The surface covered by this minibinder was a mostly helical face of a Campylobacter beta-lactamase, where small alanines and exposed tyrosines sat among polar side chains, with loops at the edges. All structures and outcomes here were computed, so any statement about binding reflects a prediction about the interface and not a measurement.

Target sequence, possibly one domain of the enzyme: MRAVSRGEWANAVQYFTAACYNYNDNEAGSCKELGVIYEYGKGGAGPQRVKKNDALSKQAYAQCCKKSGGLMRECCKKVGK

Starting binder, 85 residues: MSREEVRRNLRRILESLLRYLEENGDTVLDPVRELLANAAENLRAIAKGSGDEESAETVISALRAAAEGDSPGEVKEKIREALRR

In silico complex, binder last:
């Protein structure tokens, strides 16, 4: 959230990607944040822009659903579960 | 974000993608290639904002090379090469 509060979207994506795919951590919230960023795109035309990417969004929501054991319903619904 | 944090996050990403390919093979090749290409794009943006563009170019090139691998084996090999840096 630190990079997001400063509008540093590329930094935020790097942080959330590392956290979402971390083997030693079942924290699903970073995956949800990543899914939202890719679903909508963030940062407009700025230097920290992250373009919308539906494939990466669905992948992040799938990881969110998996890491939460199916309990984060908003993530699971995004991927038909 | 410090240069050290950026490199640490990237290493974690690469280690995880390597395991993803090892566990799933061809079925995740395109998703992994997309994550690698996006990692390169994000790193370029990060480096531009912090003035680290020269030092980042070698890593960006390695990520792009891995994203262009023709098979799970080639992509894994390129990820391993990037991790040895």

At the start, the binder's first helix ran along target Q14, T17, A18, Y21 and Y23. Its second helix reached target A10 at one end and Y38, N53 and L56 toward the other. Each trial was made on the best design so far and compared with it.

Trial 1 was L35W, in the second helix, and it left the binder far less likely to bind, by the model. The leucine had rested against target Y21 and L56, whereas the tryptophan variant could not be placed reliably. A large, rigid indole probably needed more room than that site offered.

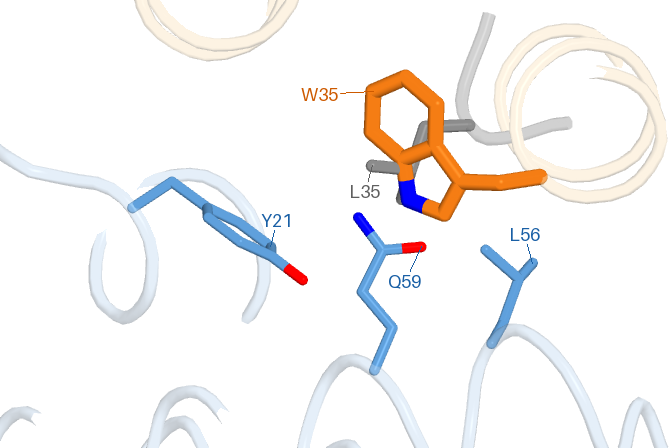
L35W overlaid on the earlier pose near target Y21, L56 and Q59, with the old side chain gray, the new one orange and target residues blue. Only one of the repeated predictions is pictured each time, with dashes for its possible hydrogen bonds; some don't hold up in repeat predictions, and the text doesn't count them.

Trial 2 paired R19M with Y20K in the first helix, and was expected to reduce affinity sharply. Binder R19 had lain against target Y23, and binder Y20 had grazed Q59. No dependable pose emerged. Losing an arginine beside an aromatic ring could have mattered, as could losing the binder's own ring, but the two effects were not separable.

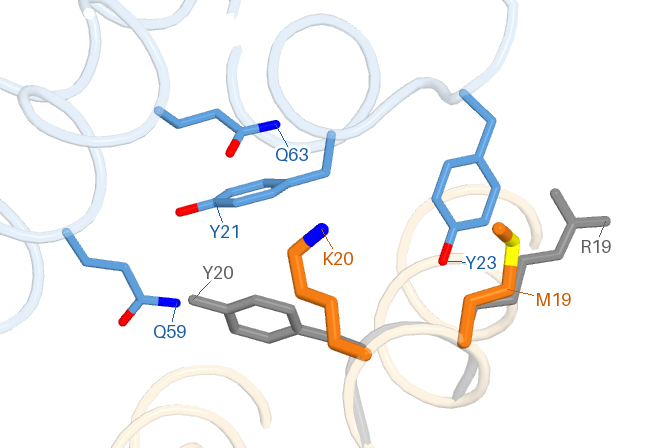
R19M and Y20K overlaid on the earlier pose near target Y21, Y23, Q59 and Q63.

With I46T in trial 3, the model judged binding less likely. This second-helix isoleucine had covered target A10, N11 and Q14, and the variant's placement was uncertain. Threonine is also branched but is smaller and carries a hydroxyl, so the loss of nonpolar surface was a plausible cause.

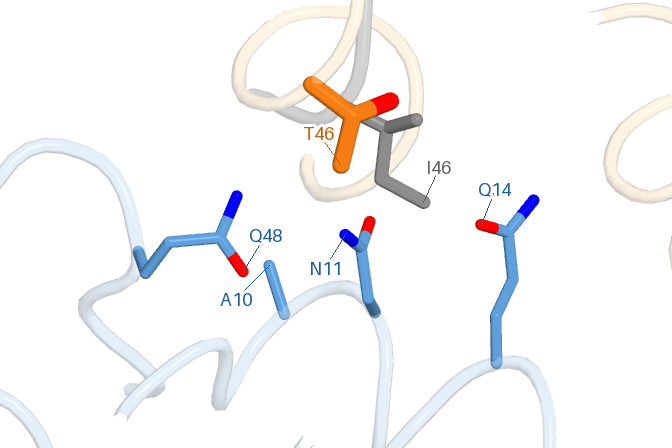
I46T beside target A10, N11, Q14 and Q48.

Trial 4 put I46K at the same position, for a large expected reduction in affinity. Again there was no trustworthy pose. Lysine brought a flexible, charged side chain to a spot beside the methyl group of target A10, which presumably suited a compact hydrocarbon better.

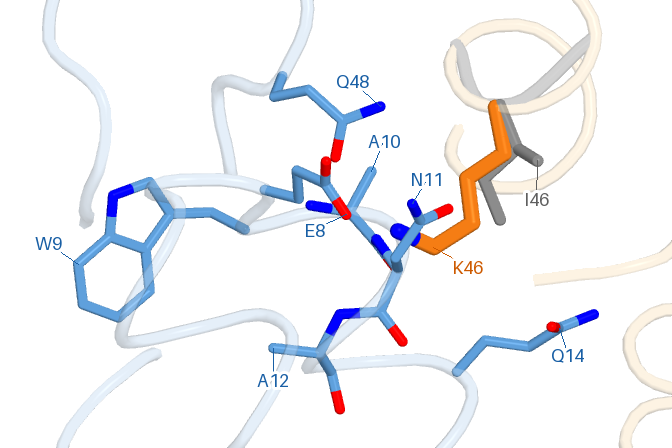
I46K overlaid on the earlier pose near target A10, N11, Q14 and Q48.

Trial 5 combined L35K and I46T, and the model found the result much less likely to bind. Both nonpolar contacts were replaced, and the complex could not be modelled with confidence. Since I46T alone had cost less, the lysine probably added damage by bringing a charge to target Y21 and L56.

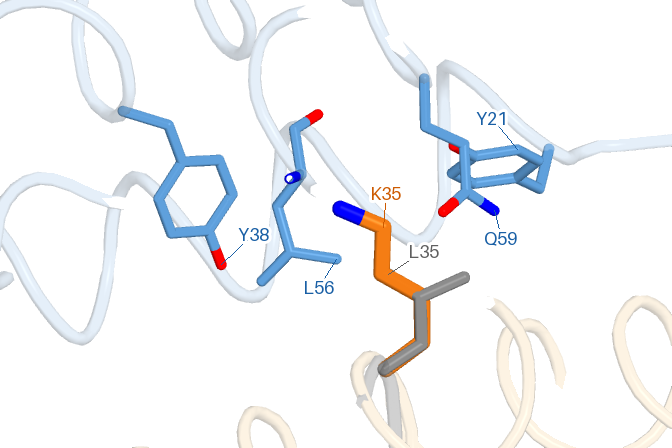
L35K overlaid on the earlier pose near target Y21, Y38, L56 and Q59.

In trial 6, the first-helix substitution I13A was expected to enhance affinity, and it was carried forward. Alanine touched target T17 and A18 just as isoleucine had, but the surrounding contacts shifted. Binder E5 gained a salt bridge with target R6, N9 a hydrogen bond to N11, and M1 a backbone hydrogen bond to E8. Hydrogen bonds from binder V6 to Q14 and from S16 to Y21 disappeared. The smaller side chain may have let the helix settle differently against the target.

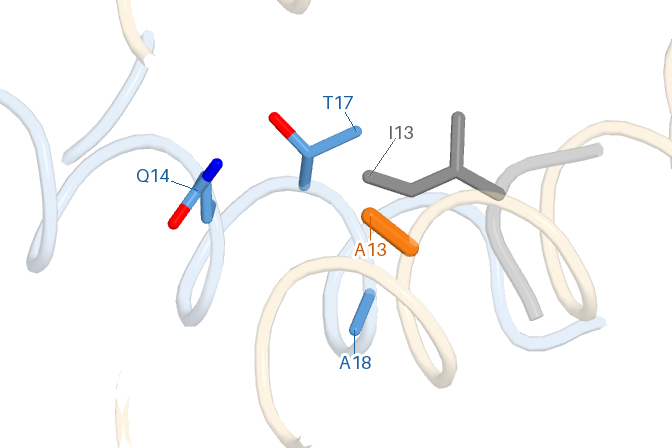
I13A beside target Q14, T17 and A18.

Trial 7 introduced M1S at the binder's N-terminus, making binding more likely by the model, and serine was kept. It preserved the backbone hydrogen bond to target E8 without methionine's packing against that residue, while binder I46 lost touch with N11. A small polar residue may have suited this acidic loop position, though the contacts did not clearly explain the gain.

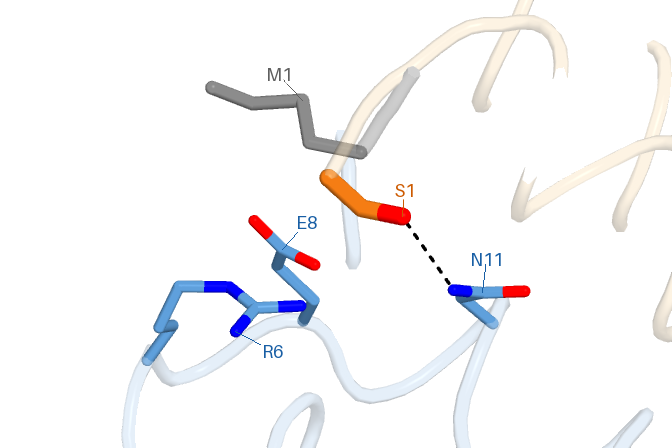
M1S beside target R6, E8 and N11.

E23R and P31L came together in trial 8. The pair was expected to enhance affinity, and both stayed. In the first helix, R23 lay against target Y23 as glutamate had. In the second, L31 retained proline's contact with Q59 and also reached Y21. Binder Y20 gained a hydrogen bond to Q63, while S16 came away from Y21. Arginine can interact well with aromatic rings, and leucine suits a helix better than proline, so either might have contributed.

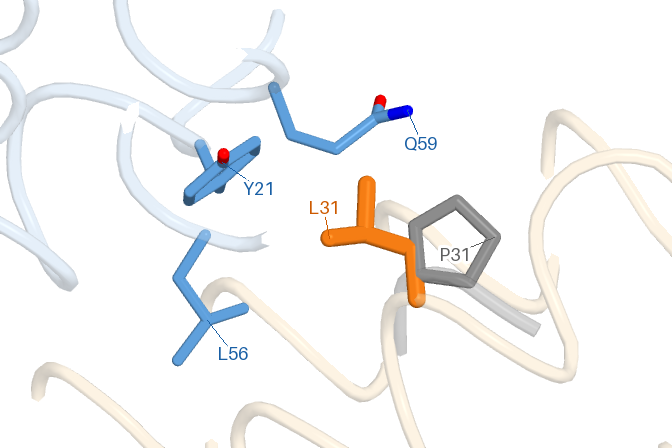
P31L beside target Y21, L56 and Q59.

Trial 9 made the reversions S1M and L31P, and predicted affinity fell steeply. Serine had been hydrogen bonding to target E8 and leucine had been touching Y21 and Q59, but the variant had no reliable pose. At least one of those residues therefore seemed valuable, and keeping R23 was not enough to compensate.

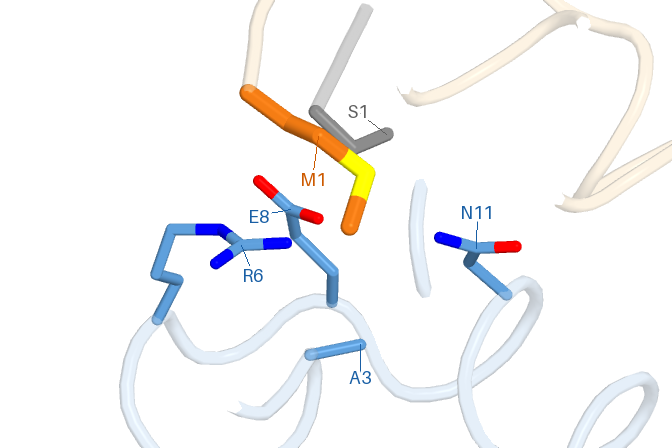
S1M overlaid on the earlier pose near target R6, E8 and N11.

For trial 10 the substitutions were L31Q and I46T, which the model made less likely to bind. Q31 still met target Q59 but no longer Y21, and T46 only brushed A10, P47 and Q48. Binder Y20 lost its bond to Q63, although E5 gained one to N11 and S16 returned to Y21. Because I46T had been unfavorable alone, the glutamine could not be blamed with any certainty.

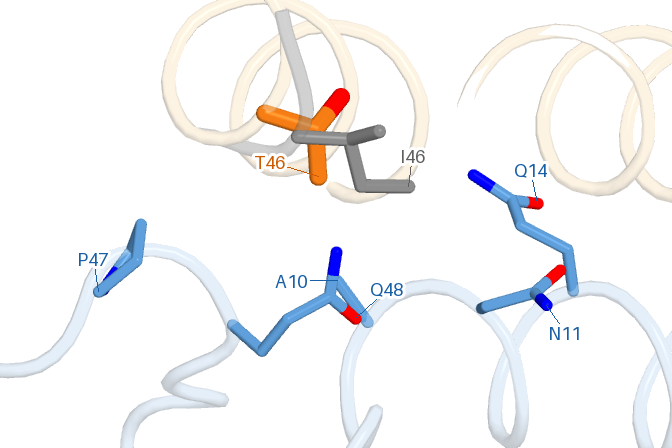
I46T beside target A10, N11, Q14, P47 and Q48.

Trial 11 tested L35F, and affinity was expected to drop. The phenylalanine contacted target T17 in place of Y21 and L56. Binder I46 left A10 and Y20 lost its bond to Q63, despite new contacts from E5 to N11, S16 to Y21 and A45 to P47. Together with the tryptophan and lysine trials, this suggested that position 35 needed leucine's size and shape as well as its hydrophobicity.

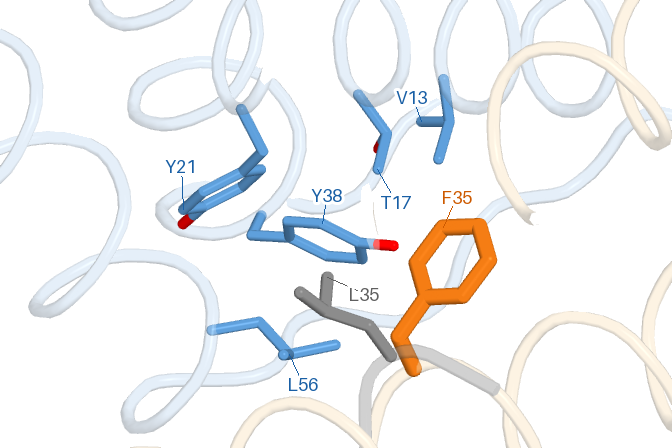
L35F among target V13, T17, Y21, Y38 and L56.

Y20R and I46E, in trial 12, produced a design far less likely to bind, by the model. Binder Y20 had touched target Y21 and bonded to Q63, while I46 had sat on A10. The variant's position was too uncertain to read new contacts. A charge at 46 had been costly before, but the lost tyrosine could also have contributed.

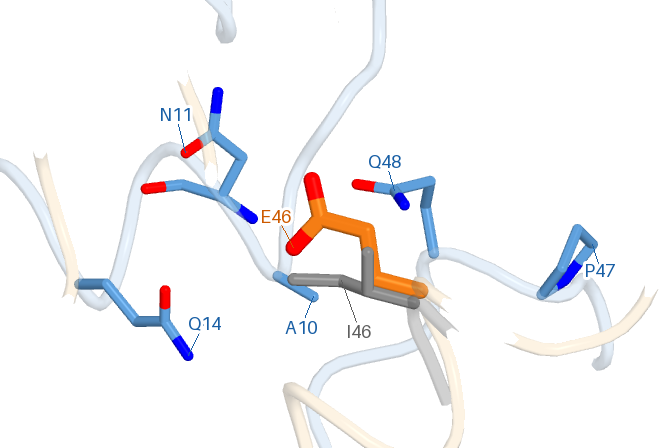
I46E beside target A10, N11, Q14, P47 and Q48.

Trial 13 brought A45G and L63V, with an expected enhancement of affinity, and this became the best design so far. Position 45, in the second helix, only skimmed target P47 before and after. Position 63, in the third helix, had no persistent target contact in either form, and binder L10 stopped packing against Q14. These contacts did not account for the gain, and neither substitution was tested alone.

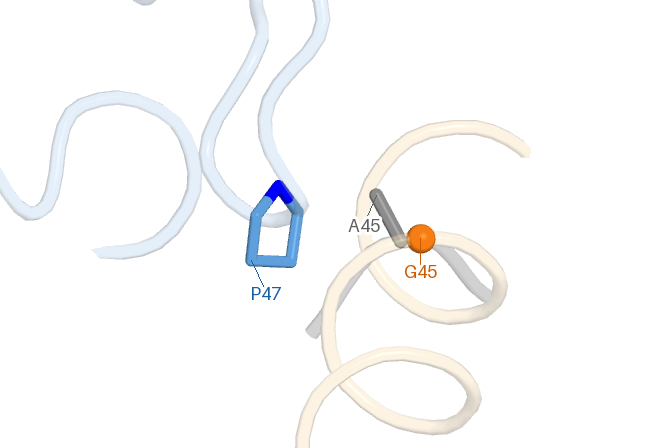
A45G beside target P47.

Trial 14 joined N9I with Y20V in the first helix, and the model considered binding much less likely. Binder N9 had hydrogen bonded to target N11 while touching Q14 and Y15, and Y20 had leaned on Y21. No credible pose remained. Isoleucine cannot make that side-chain bond and valine lacks tyrosine's reach, so either loss could have been responsible.

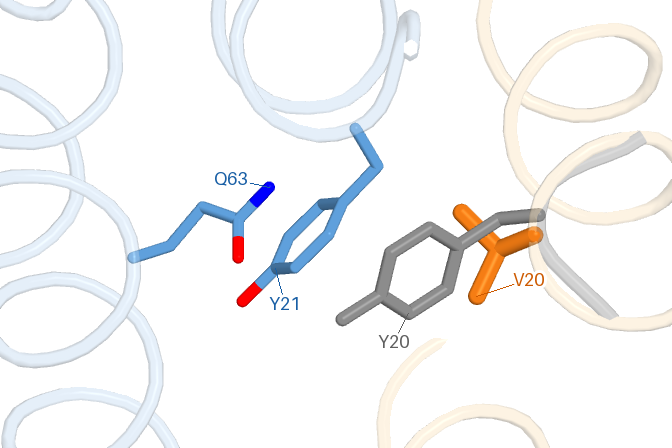
Y20V overlaid on the earlier pose near target Y21 and Q63.

In trial 15, G45I with I46T was expected to reduce affinity. I45 pressed against target P47 and R49, but T46 made only glancing contacts, losing isoleucine's packing with A10 and the backbone hydrogen bond with P47. Binder E41 lost its salt bridge to K51, and a backbone hydrogen bond to Q14 came from binder A39 instead of L10. Added bulk at 45 did not rescue the threonine, though its own effect remained unknown.

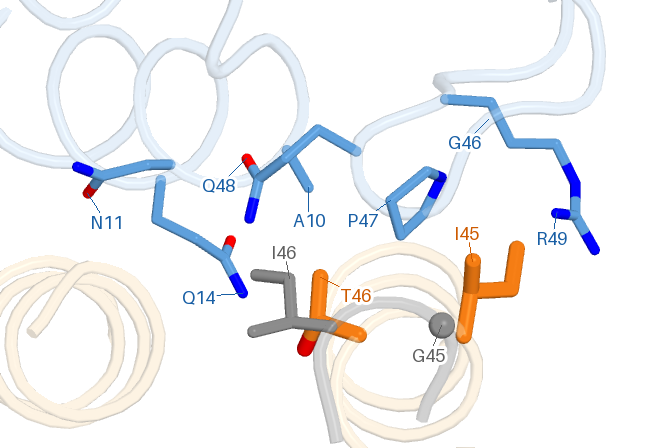
G45I and I46T near target A10, Q14, P47, Q48 and R49.

Trial 16 was L31I, which left predicted affinity essentially unchanged, so leucine was retained. Isoleucine kept the contact with target Q59 and lost the one with Y21. Meanwhile binder S16 moved against Y21, and Y20 hydrogen bonded to Q59. Direct contact between position 31 and Y21 thus appeared dispensable, perhaps because other contacts made up for it.

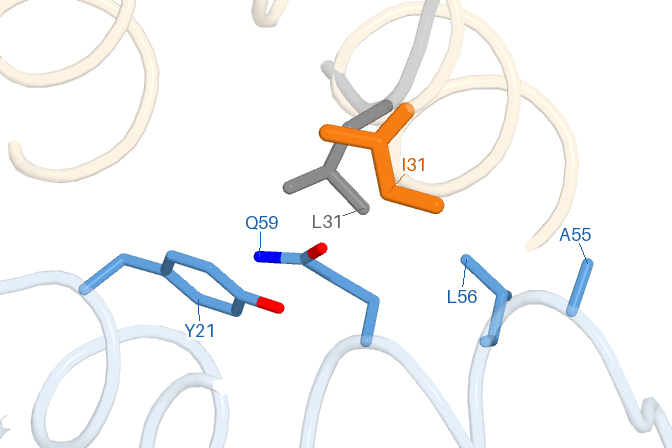
L31I beside target Y21, A55, L56 and Q59.

The best design overall came from trial 13 and carried M1S, I13A, E23R, P31L, A45G and L63V. It had a confidently modelled interface and was far more likely to bind than the starting design, by the model.

Final binder: SSREEVRRNLRRALESLLRYLERNGDTVLDLVRELLANAAENLRGIAKGSGDEESAETVISAVRAAAEGDSPGEVKEKIREALRR

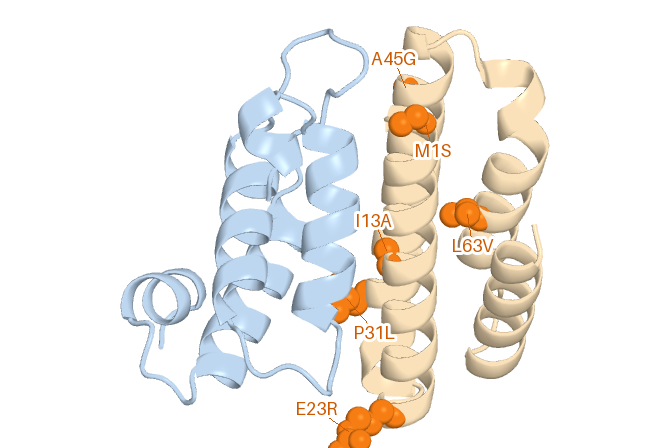
The whole final complex, with the target pale blue, the binder pale orange and side chains that differ from the start as orange spheres.

For this target, the predictions favored closely fitted nonpolar side chains at a few sites. The clearest were leucine at binder 35, against target Y21 and L56, isoleucine at 46, against A10, and a small alanine at 13, over T17 and A18. Target Y21 was also surrounded by binder L17, Y20 and L31. Position 31 accepted either leucine or isoleucine. Tyrosine at 20 looked worth keeping, although it was only ever replaced alongside another substitution.

Around those sites, the favored design placed polar partners: binder E5 with target R6, N9 with N11, E34 with N53, N38 with Y38 and E41 with K51, plus R19 and R23 against Y23. These pairings were modelled but not tested one by one. Serine was preferred to methionine at the binder's N-terminus. The predictions argued against aromatic bulk or lysine at 35, threonine or charge at 46, and the larger isoleucine at 13, with more tentative evidence against proline at 31.